How does a binder grip a patch where greasy side chains lie among acids and bases? It has to cover the hydrocarbon without stranding a charge, because any polar group pulled out of water needs a new partner. That is the problem posed by this site on a DUF3781 domain-containing protein from Ruminococcus, a surface made largely of helices and loops.

The target sequence: MKDNIELLKHIDELHTTDMGELRIARNTGCAPANAVEFCREIITDCDAVITRRGKNFYALCGGIEITVNASSFTIITAHKHRENIDN

The starting nanobody: EVQLVESGGGLVQPGGSLRLSCAASGGTSRSNYMGWFRQAPGKEREFVAAIDTRDGSTAYADSVKGRFTISADNSKNTAYLQMNSLKPEDTAVYYCAKPRGGRWGDWGQGTLVTVSS

Predicted structure:
């Protein structure tokens, strides 16, 4: 829960790259133009469980996992939790 | 849509204390977070403190750490900001807010805090 409030402190700083928008859209089914807003709404409205692991926050809600760099607040990726990822 | 009402602002001397309250009412809010922001004349609104009302975890701006304490009373849907060791630089309109729609989306009308000798 402390990681939740720390990420929320920086919610307005969340952003991604052009390629990040396309990756998030492909992985989640949202429109690319909405990729950042899609992730922000999960973080604010979905009671996401947020943990800090190494240099990233990982926010999980509703079968979606969002990865955010904790220094730059760049959304690295988002994807559906359909299968475990090796390591 | 939730209504937020701040109270407790006023004039205080440097080194003094004030306690602000933010009462939430109306609407059904899914957010468990409440925050305080402030805006001094001619400056952008800035983050002050926030609390997760589920477990009481908090975050603060560096400029207020050790002097300000945010807390919540869930039975009253109210958050508080205890402000100690006040400085003239703390003079601002203080707003409470709740997240909605991917940002801090619900805001009160603000309460003025003036720190002056």
């Amino acid at each position: 829960m402390k990681d939740n409030i720390e990420l929320l402190k920086h919610i307005d700083e969340l952003h991604t790259t052009d390629m990040g928008e396309l990756r998030i859209a492909r992985n989640t089914g949202c429109a690319p133009a909405n990729a950042v807003e899609f992730c922000r709404e999960i973080i604010t409205d979905c009671d996401a469980v947020i943990t800090r692991r190494g240099k990233n926050f990982y926010a999980l809600c509703g079968g979606i996992e969002i990865t955010v760099n904790a220094s730059s607040f760049t959304i690295i990726t988002a994807h559906k939790h359909r299968e475990n990822i090796d390591n | 849509e939730v209504q937020l009402v701040e109270s407790g602002g006023g004039l205080v001397q440097p080194g003094g204390s004030l306690r602000l309250s933010c009462a939430a009412s109306g609407g059904t809010s899914r957010s468990n977070y409440m925050g305080w922001f402030r805006q001094a004349p001619g400056k952008e609104r800035e983050f002050v403190a926030a609390i997760d009302t589920r477990d009481g975890s908090t975050a603060y701006a560096d400029s207020v750490k050790g002097r300000f304490t945010i807390s919540a009373d869930n039975s009253k849907n109210t958050a508080y900001l205890q402000m100690n060791s006040l400085k003239p630089e703390d003079t601002a309109v203080y707003y409470c807010a709740k997240p909605r729609g991917g940002r801090w989306g619900d805001w009160g009308q603000g309460t003025l805090v003036t720190v002056s000798s």

Numbering runs sequentially along each chain, without an antibody scheme. All structures and outcomes here are computed, and none is confirmed by experiment.

At the start, the binder's Tyr33 lies against the target's Asn4, Ile5 and Leu8, and its Trp104 hydrogen-bonds to the Leu8 backbone. Binder arginines 54 and 103 pair with the target's Asp47 and Glu37. Each round changes the binder and is compared with the baseline, the best design so far.

What happens with Ala50Gly/Arg54Asn/Pro99Ile? It outperforms the start in silico and becomes the baseline. In CDR2, Gly50 only grazes the target's Ile5, and Asn54 gives up the salt bridge to Asp47. In CDR3, Ile99 keeps proline's contact with Thr44 but not Leu8. Meanwhile, the binder's Asp55 gains a salt bridge to Lys2 and its Trp104 reaches Ile5, so the benefit may come from the whole interface resettling.

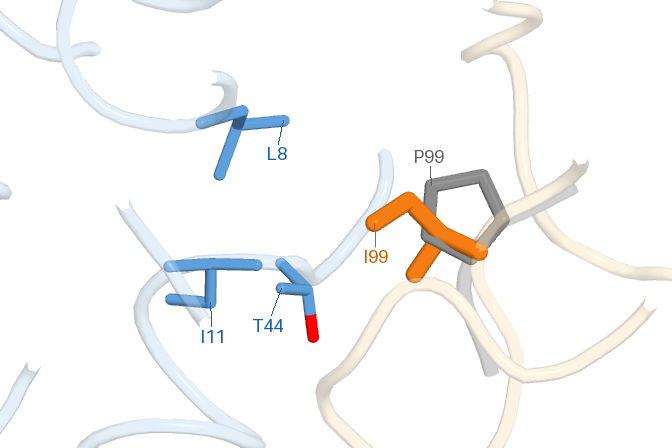
Pro99Ile near the target's Leu8, Ile11 and Thr44, with the old side chain gray, the new one orange and target residues blue. These views use one predicted model apiece and draw its polar contacts as dashes; the discussion ignores those that don't recur across predictions.

How does Asp55Ser/Thr58Gly/Gly102Ser compare? It underperforms in silico. Ser102 adds a hydrogen bond to the target's Glu37 and rests on Arg40 and Glu41, while position 58 remains marginal. Ser55, however, loses the Lys2 salt bridge and finds no replacement, which may outweigh those gains.

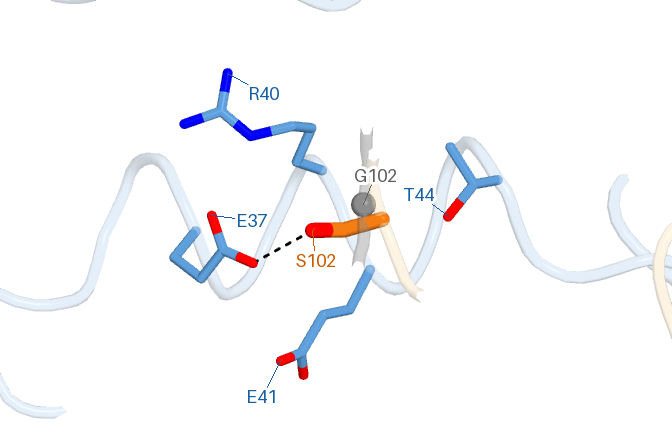
Gly102Ser beside the target's Glu37, Arg40, Glu41 and Thr44.

And Arg30Trp/Ala59Met/Trp104Gln? This variant underperforms badly in silico, with no reliable docking, so we can reason only from the old contacts. Arg30 in CDR1 is peripheral, but Ala59 sits against the target's Ile5 and Glu6, where methionine may not fit. Glutamine also removes the Trp104 ring that covers Ile5.

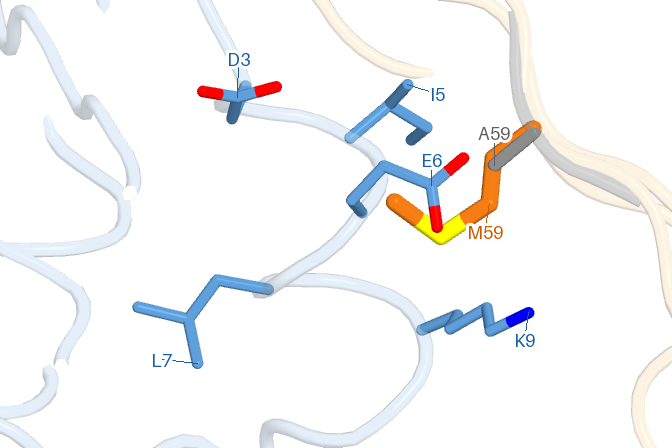
Ala59Met laid onto the baseline's pose, near the target's Ile5, Glu6 and Lys9.

What comes of Tyr33Glu/Gly101Leu/Arg103Glu? In silico it underperforms by a wide margin, and its placement is uncertain. Glu33 puts a charge where a ring meets the target's Leu8, and Glu103 turns the attraction to Glu37 into likely repulsion. Either could be costly, whereas Gly101 has little contact to lose.

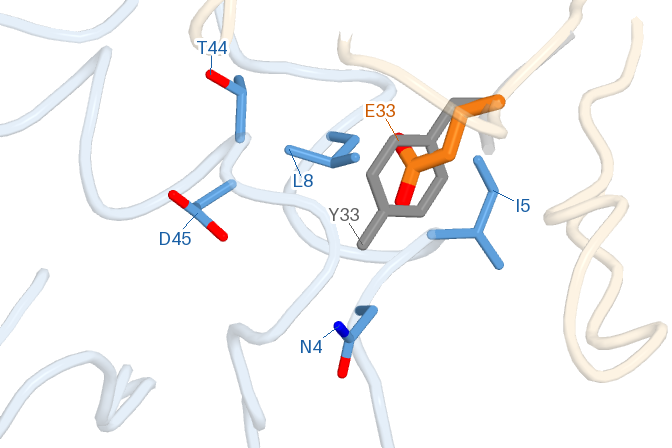
Tyr33Glu laid onto the baseline's pose, near the target's Asn4, Ile5 and Leu8.

Where does Asp52Glu/Thr58Glu/Ala59Arg leave us? The design heavily underperforms in silico, without a dependable model of the complex. The binder's Asp52 and Thr58 only brush the target. Arginine at 59 could in principle pair with the target's Glu6, but it may be too long for a spot that alanine fills.

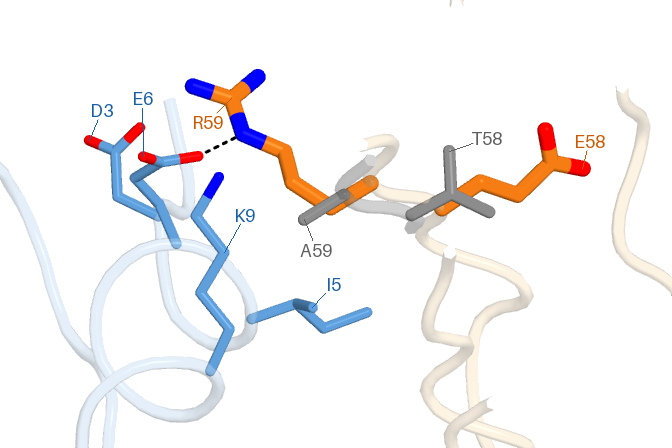
Ala59Arg/Thr58Glu near the target's Asp3, Ile5, Glu6 and Lys9.

What about Asn32Ile/Ile51Met/Ala59Asp? It greatly underperforms in silico, and no trustworthy pose emerges. Positions 32 and 51 have only glancing contacts in the baseline. Asp59 is the likelier suspect, since it would bring a carboxylate against the target's nonpolar Ile5 and acidic Glu6.

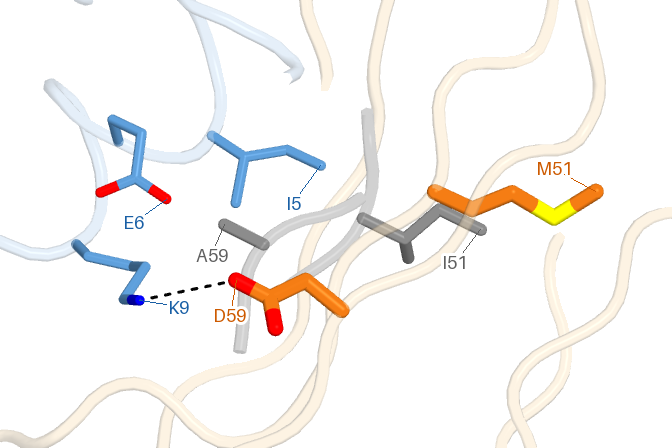
Ala59Asp/Ile51Met near the target's Ile5, Glu6 and Lys9.

How does Ser31Gly/Tyr33Phe/Gly50Ala fare? It sharply underperforms in silico. Gly31 skims the target's Thr44 and Asp45, and Ala50 regains Ile5, though Ala59 slips off Glu6. Phe33 still covers Leu8 but, lacking a hydroxyl, loses both the hydrogen bond and the packing with Asn4. That small deletion may explain much of the drop.

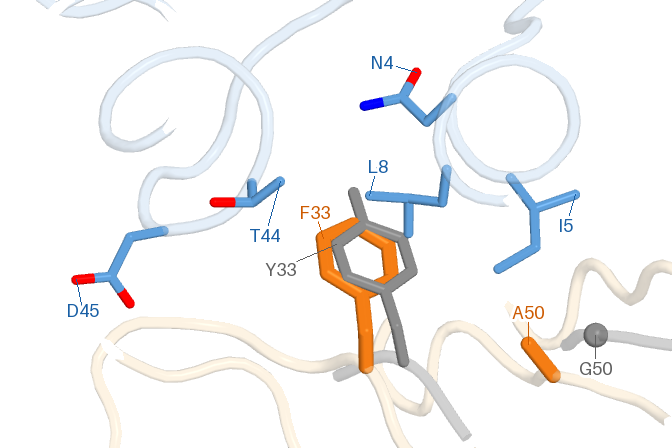
Tyr33Phe/Gly50Ala near the target's Asn4, Ile5 and Leu8.

What does Arg30Leu/Asn32Ile/Trp104Gln do? In silico it underperforms severely, leaving the binding mode unresolved. Both CDR1 positions lie at the fringe, near the target's Cys46. Trp104 offers a broad surface to Ile5 and a hydrogen bond to the Leu8 backbone, and glutamine could plausibly imitate only the bond.

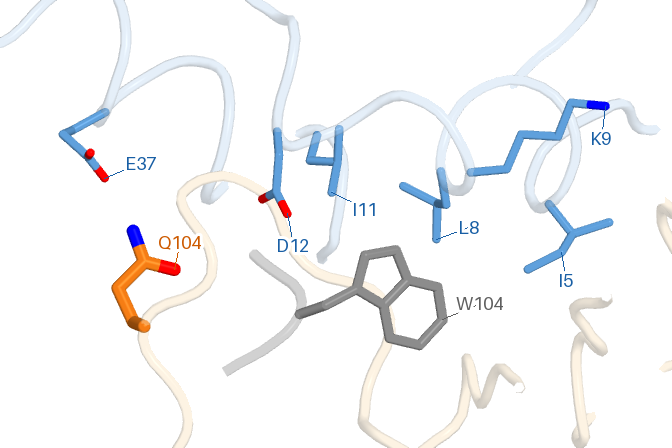
Trp104Gln laid onto the baseline's pose, near the target's Ile5, Leu8 and Ile11.

What follows from Asp52Asn/Thr53Pro/Asp55Ser? This trio outperforms the baseline in silico and replaces it. Asn52, where aspartate hardly engaged, hydrogen-bonds to the target's Asp3 and the Cys46 backbone. Ser55 trades the Lys2 salt bridge for a bond to Asp3, and Pro53 brushes Cys46. Removing two negative charges probably lets CDR2 approach this acidic edge.

The binder's Arg30 now pairs with Asp47, and Tyr33 leaves Asn4 for Ile5 and Thr44. Notice that Asp55Ser also appears in round two, where it finds no partner: its value seems to depend on its neighbors.

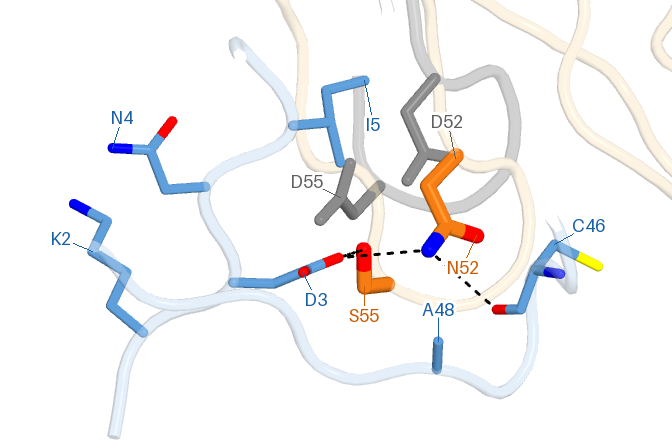
Asp52Asn/Asp55Ser near the target's Lys2, Asp3 and Cys46.

What do we get from Tyr33Phe/Arg103Asn? The pair underperforms in silico by a large margin. Phe33 keeps most of tyrosine's contacts but loses the target's Ile5. Asn103 lies against Ile11 and Arg40 and forfeits the Glu37 salt bridge, while the binder's Trp104 comes off Ile11. Losses in both loops probably add up.

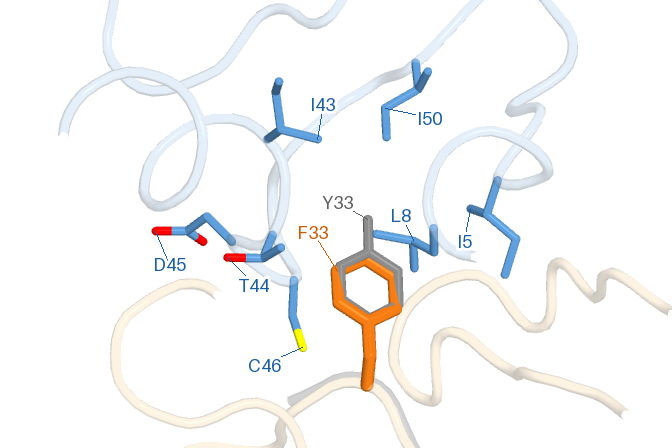
Tyr33Phe near the target's Ile5, Leu8, Thr44 and Cys46.

And Arg30Asn/Tyr33Gln? It underperforms drastically in silico and cannot be placed with confidence. Arg30 is now paired with the target's Asp45 and Asp47, which neutral asparagine cannot match. Glutamine is also an unlikely substitute for a ring spanning Ile5, Leu8 and Thr44 through Cys46.

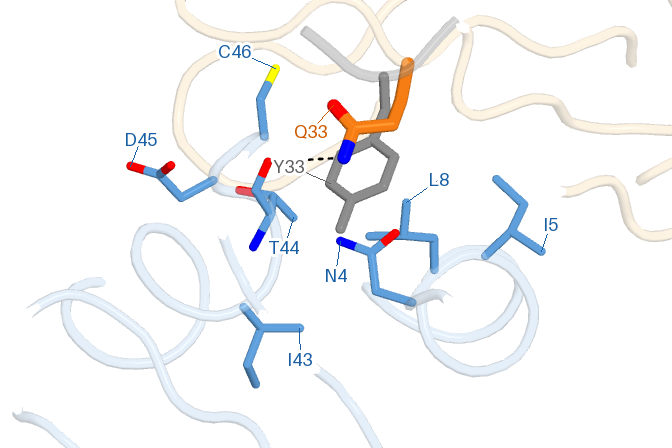
Tyr33Gln near the target's Ile5, Leu8, Thr44 and Cys46.

How does Arg30Tyr/Tyr33Ser/Gly50Ala turn out? In silico it underperforms steeply. Tyr30 makes no lasting contact in place of the salt bridges, and little Ser33 scarcely reaches the target's Leu8 and Cys46. Ala50, like glycine, only grazes Ile5. The binder's Asn52 also loses its bond to Asp3, suggesting that CDR1 helps hold CDR2 in position.

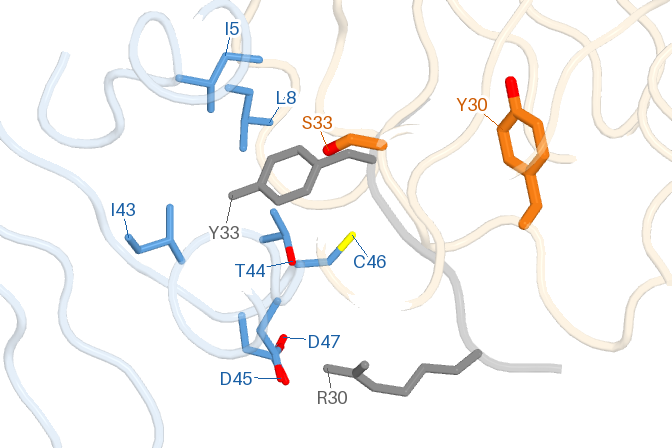
Tyr33Ser/Arg30Tyr near the target's Leu8, Asp45, Cys46 and Asp47.

What is the effect of Asn54Ser/Ile99Val/Gly102Asn? It greatly underperforms in silico, with no convincing arrangement of the two chains. In this baseline, Asn54 hydrogen-bonds to the target's Asp47 and Ile99 rests on Thr44, so shorter side chains may fall short. Asn102 could also crowd the helix bearing Arg40 and Glu41.

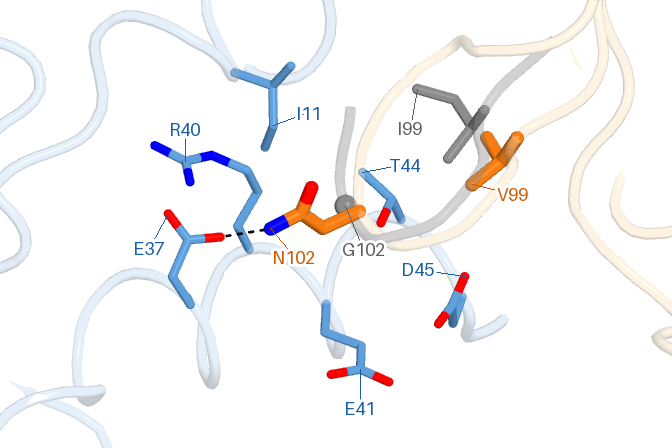
Gly102Asn/Ile99Val near the target's Arg40, Glu41 and Thr44.

What about Asn52Trp/Gly101Arg/Arg103Lys? This design underperforms badly in silico, and its docking is unreliable. Tryptophan is unlikely to reproduce Asn52's compact bridge between the target's Asp3 and Cys46. Lys103 keeps its charge and Arg101 might suit nearby Glu37 and Glu41, but their effects cannot be separated out.

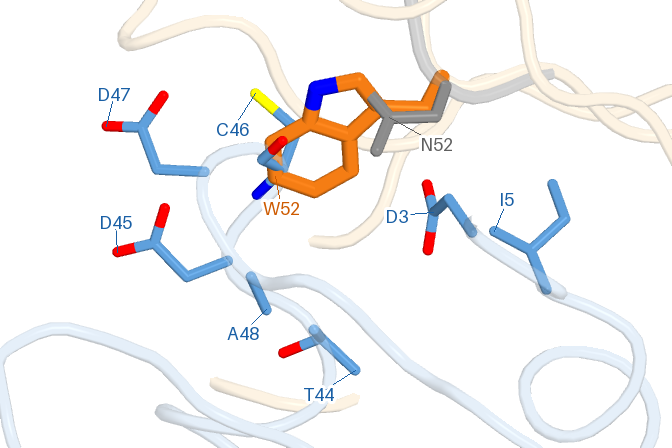
Asn52Trp laid onto the baseline's pose, near the target's Asp3, Cys46 and Asp47.

Where does Ala59Trp/Gly101Asn land? It heavily underperforms in silico, again without a credible pose. Gly101 is only loosely engaged, whereas Ala59 nestles against the target's Ile5, Glu6 and Lys9. Methionine, arginine, aspartate and tryptophan at 59 all accompany large losses, which suggests a shortage of room.

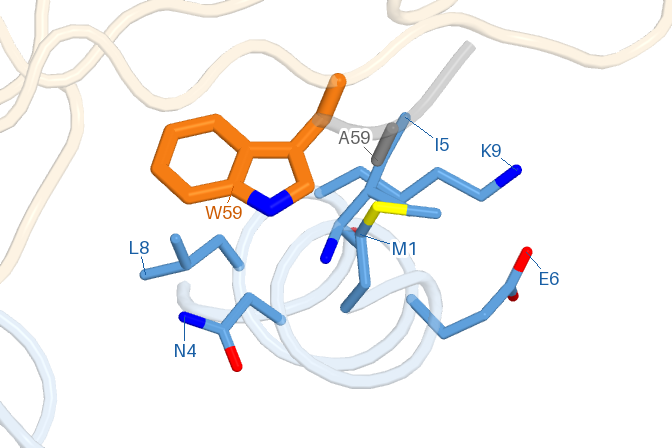
Ala59Trp near the target's Ile5, Glu6 and Lys9.

How does Gly50Tyr/Asn54Ile/Arg103Gln compare? In silico it underperforms severely, and the complex is poorly defined. Tyr50 adds bulk close to the target's Ile5, Ile54 has no side-chain donor for Asp47, and Gln103 has no charge for Glu37. Any of these could be responsible.

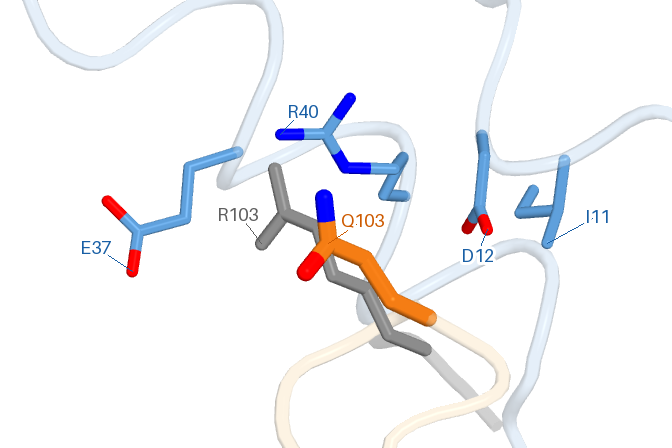
Arg103Gln near the target's Ile11, Asp12, Glu37 and Arg40.

What happens with Tyr33Ser/Ile51Met/Ser57Ala? It underperforms in silico by a wide margin and yields no dependable placement. Ile51 hardly meets the target, but Ser57 lies against Ile5 and hydrogen-bonds to the Asp3 backbone. Removing its hydroxyl along with the Tyr33 ring probably weakens both loops' hold around Ile5.

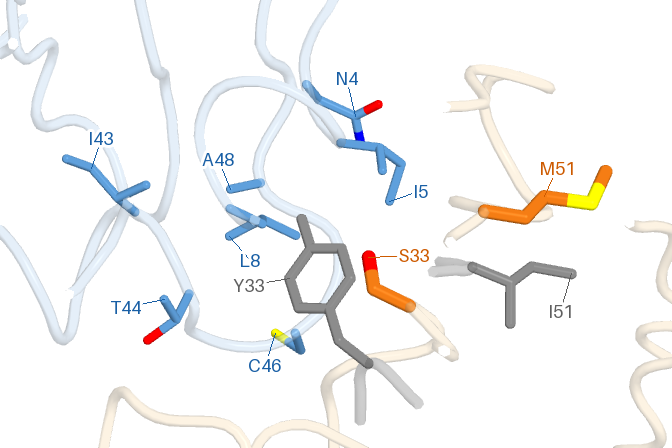
Tyr33Ser/Ile51Met near the target's Ile5, Leu8, Thr44 and Cys46.

And Tyr33Leu/Arg103Tyr? It underperforms in silico, though less severely. Leu33 retains the target's Leu8, Thr44 and Cys46 while losing Ile5 and Asp45. Tyr103 replaces the salt bridge with hydrogen bonds to Glu37 and Arg40, and the binder's Pro53 and Asn54 settle against Cys46. These partial substitutes may soften the loss.

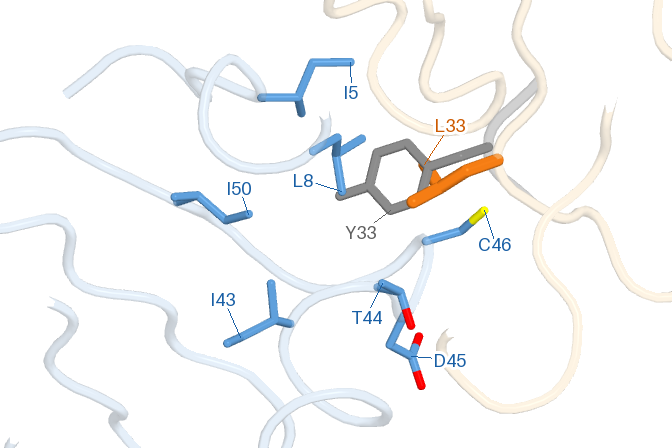
Tyr33Leu near the target's Ile5, Leu8, Thr44 and Cys46.

What comes of Gly50Ala/Gly101Leu? It outperforms the baseline in silico and is carried forward. Like the glycines they replace, Ala50 only grazes the target's Ile5 and Leu101 only brushes Glu37 and Glu41, so direct contacts do not explain the gain. The binder's Arg103 acquires a salt bridge to Asp12, while Tyr33 eases off Asp45. Replacing glycines may stiffen the loops. Both changes appear in earlier losing rounds, always beside a change at Tyr33, which probably accounts better for those losses.

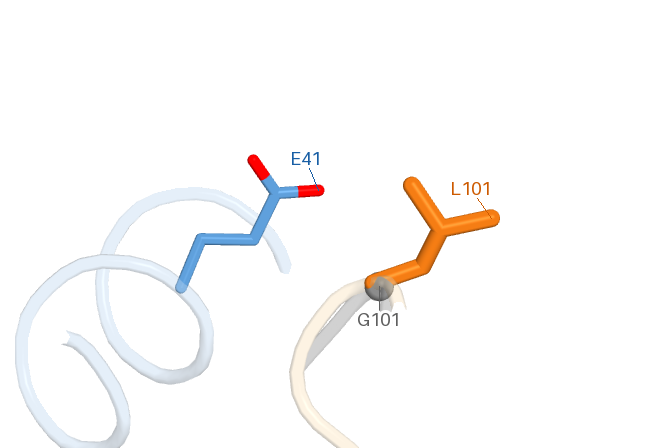
Gly101Leu beside the target's Glu41.

This design is the best overall and far outperforms the start in silico, with a confidently predicted interface. It carries Asp52Asn/Thr53Pro/Arg54Asn/Asp55Ser/Pro99Ile/Gly101Leu, and position 50 is back to alanine.

Its sequence: EVQLVESGGGLVQPGGSLRLSCAASGGTSRSNYMGWFRQAPGKEREFVAAINPNSGSTAYADSVKGRFTISADNSKNTAYLQMNSLKPEDTAVYYCAKIRLGRWGDWGQGTLVTVSS

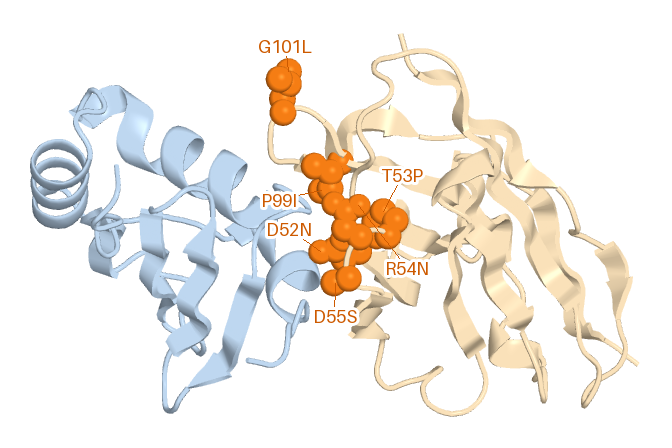
The whole final complex, target pale blue and binder pale orange, with side chains that differ from the start as orange spheres.

So what does this target want? Because the changes come in groups, each preference is an inference. The predictions favor covering its nonpolar center: the binder's Tyr33 across Ile5, Leu8, Thr44 and Cys46, Trp104 on Leu8 and Ile11, and Ile99 on Thr44, with framework Phe47 and Tyr60 meeting Lys9. At the target's acidic edge around Asp3 and Asp47, they favor compact, neutral hydrogen-bond donors, namely Asn52, Asn54, Ser55 and Ser57. On the flanks they favor arginines, with Arg30 facing Asp45 and Arg103 facing Asp12 or Glu37.

They disfavor replacing Tyr33, even with phenylalanine, giving up Trp104 or either flanking arginine, and adding acid opposite the target's carboxylates. Binder positions 50 and 59, both close to the target's Ile5, are predicted to do best when they stay small.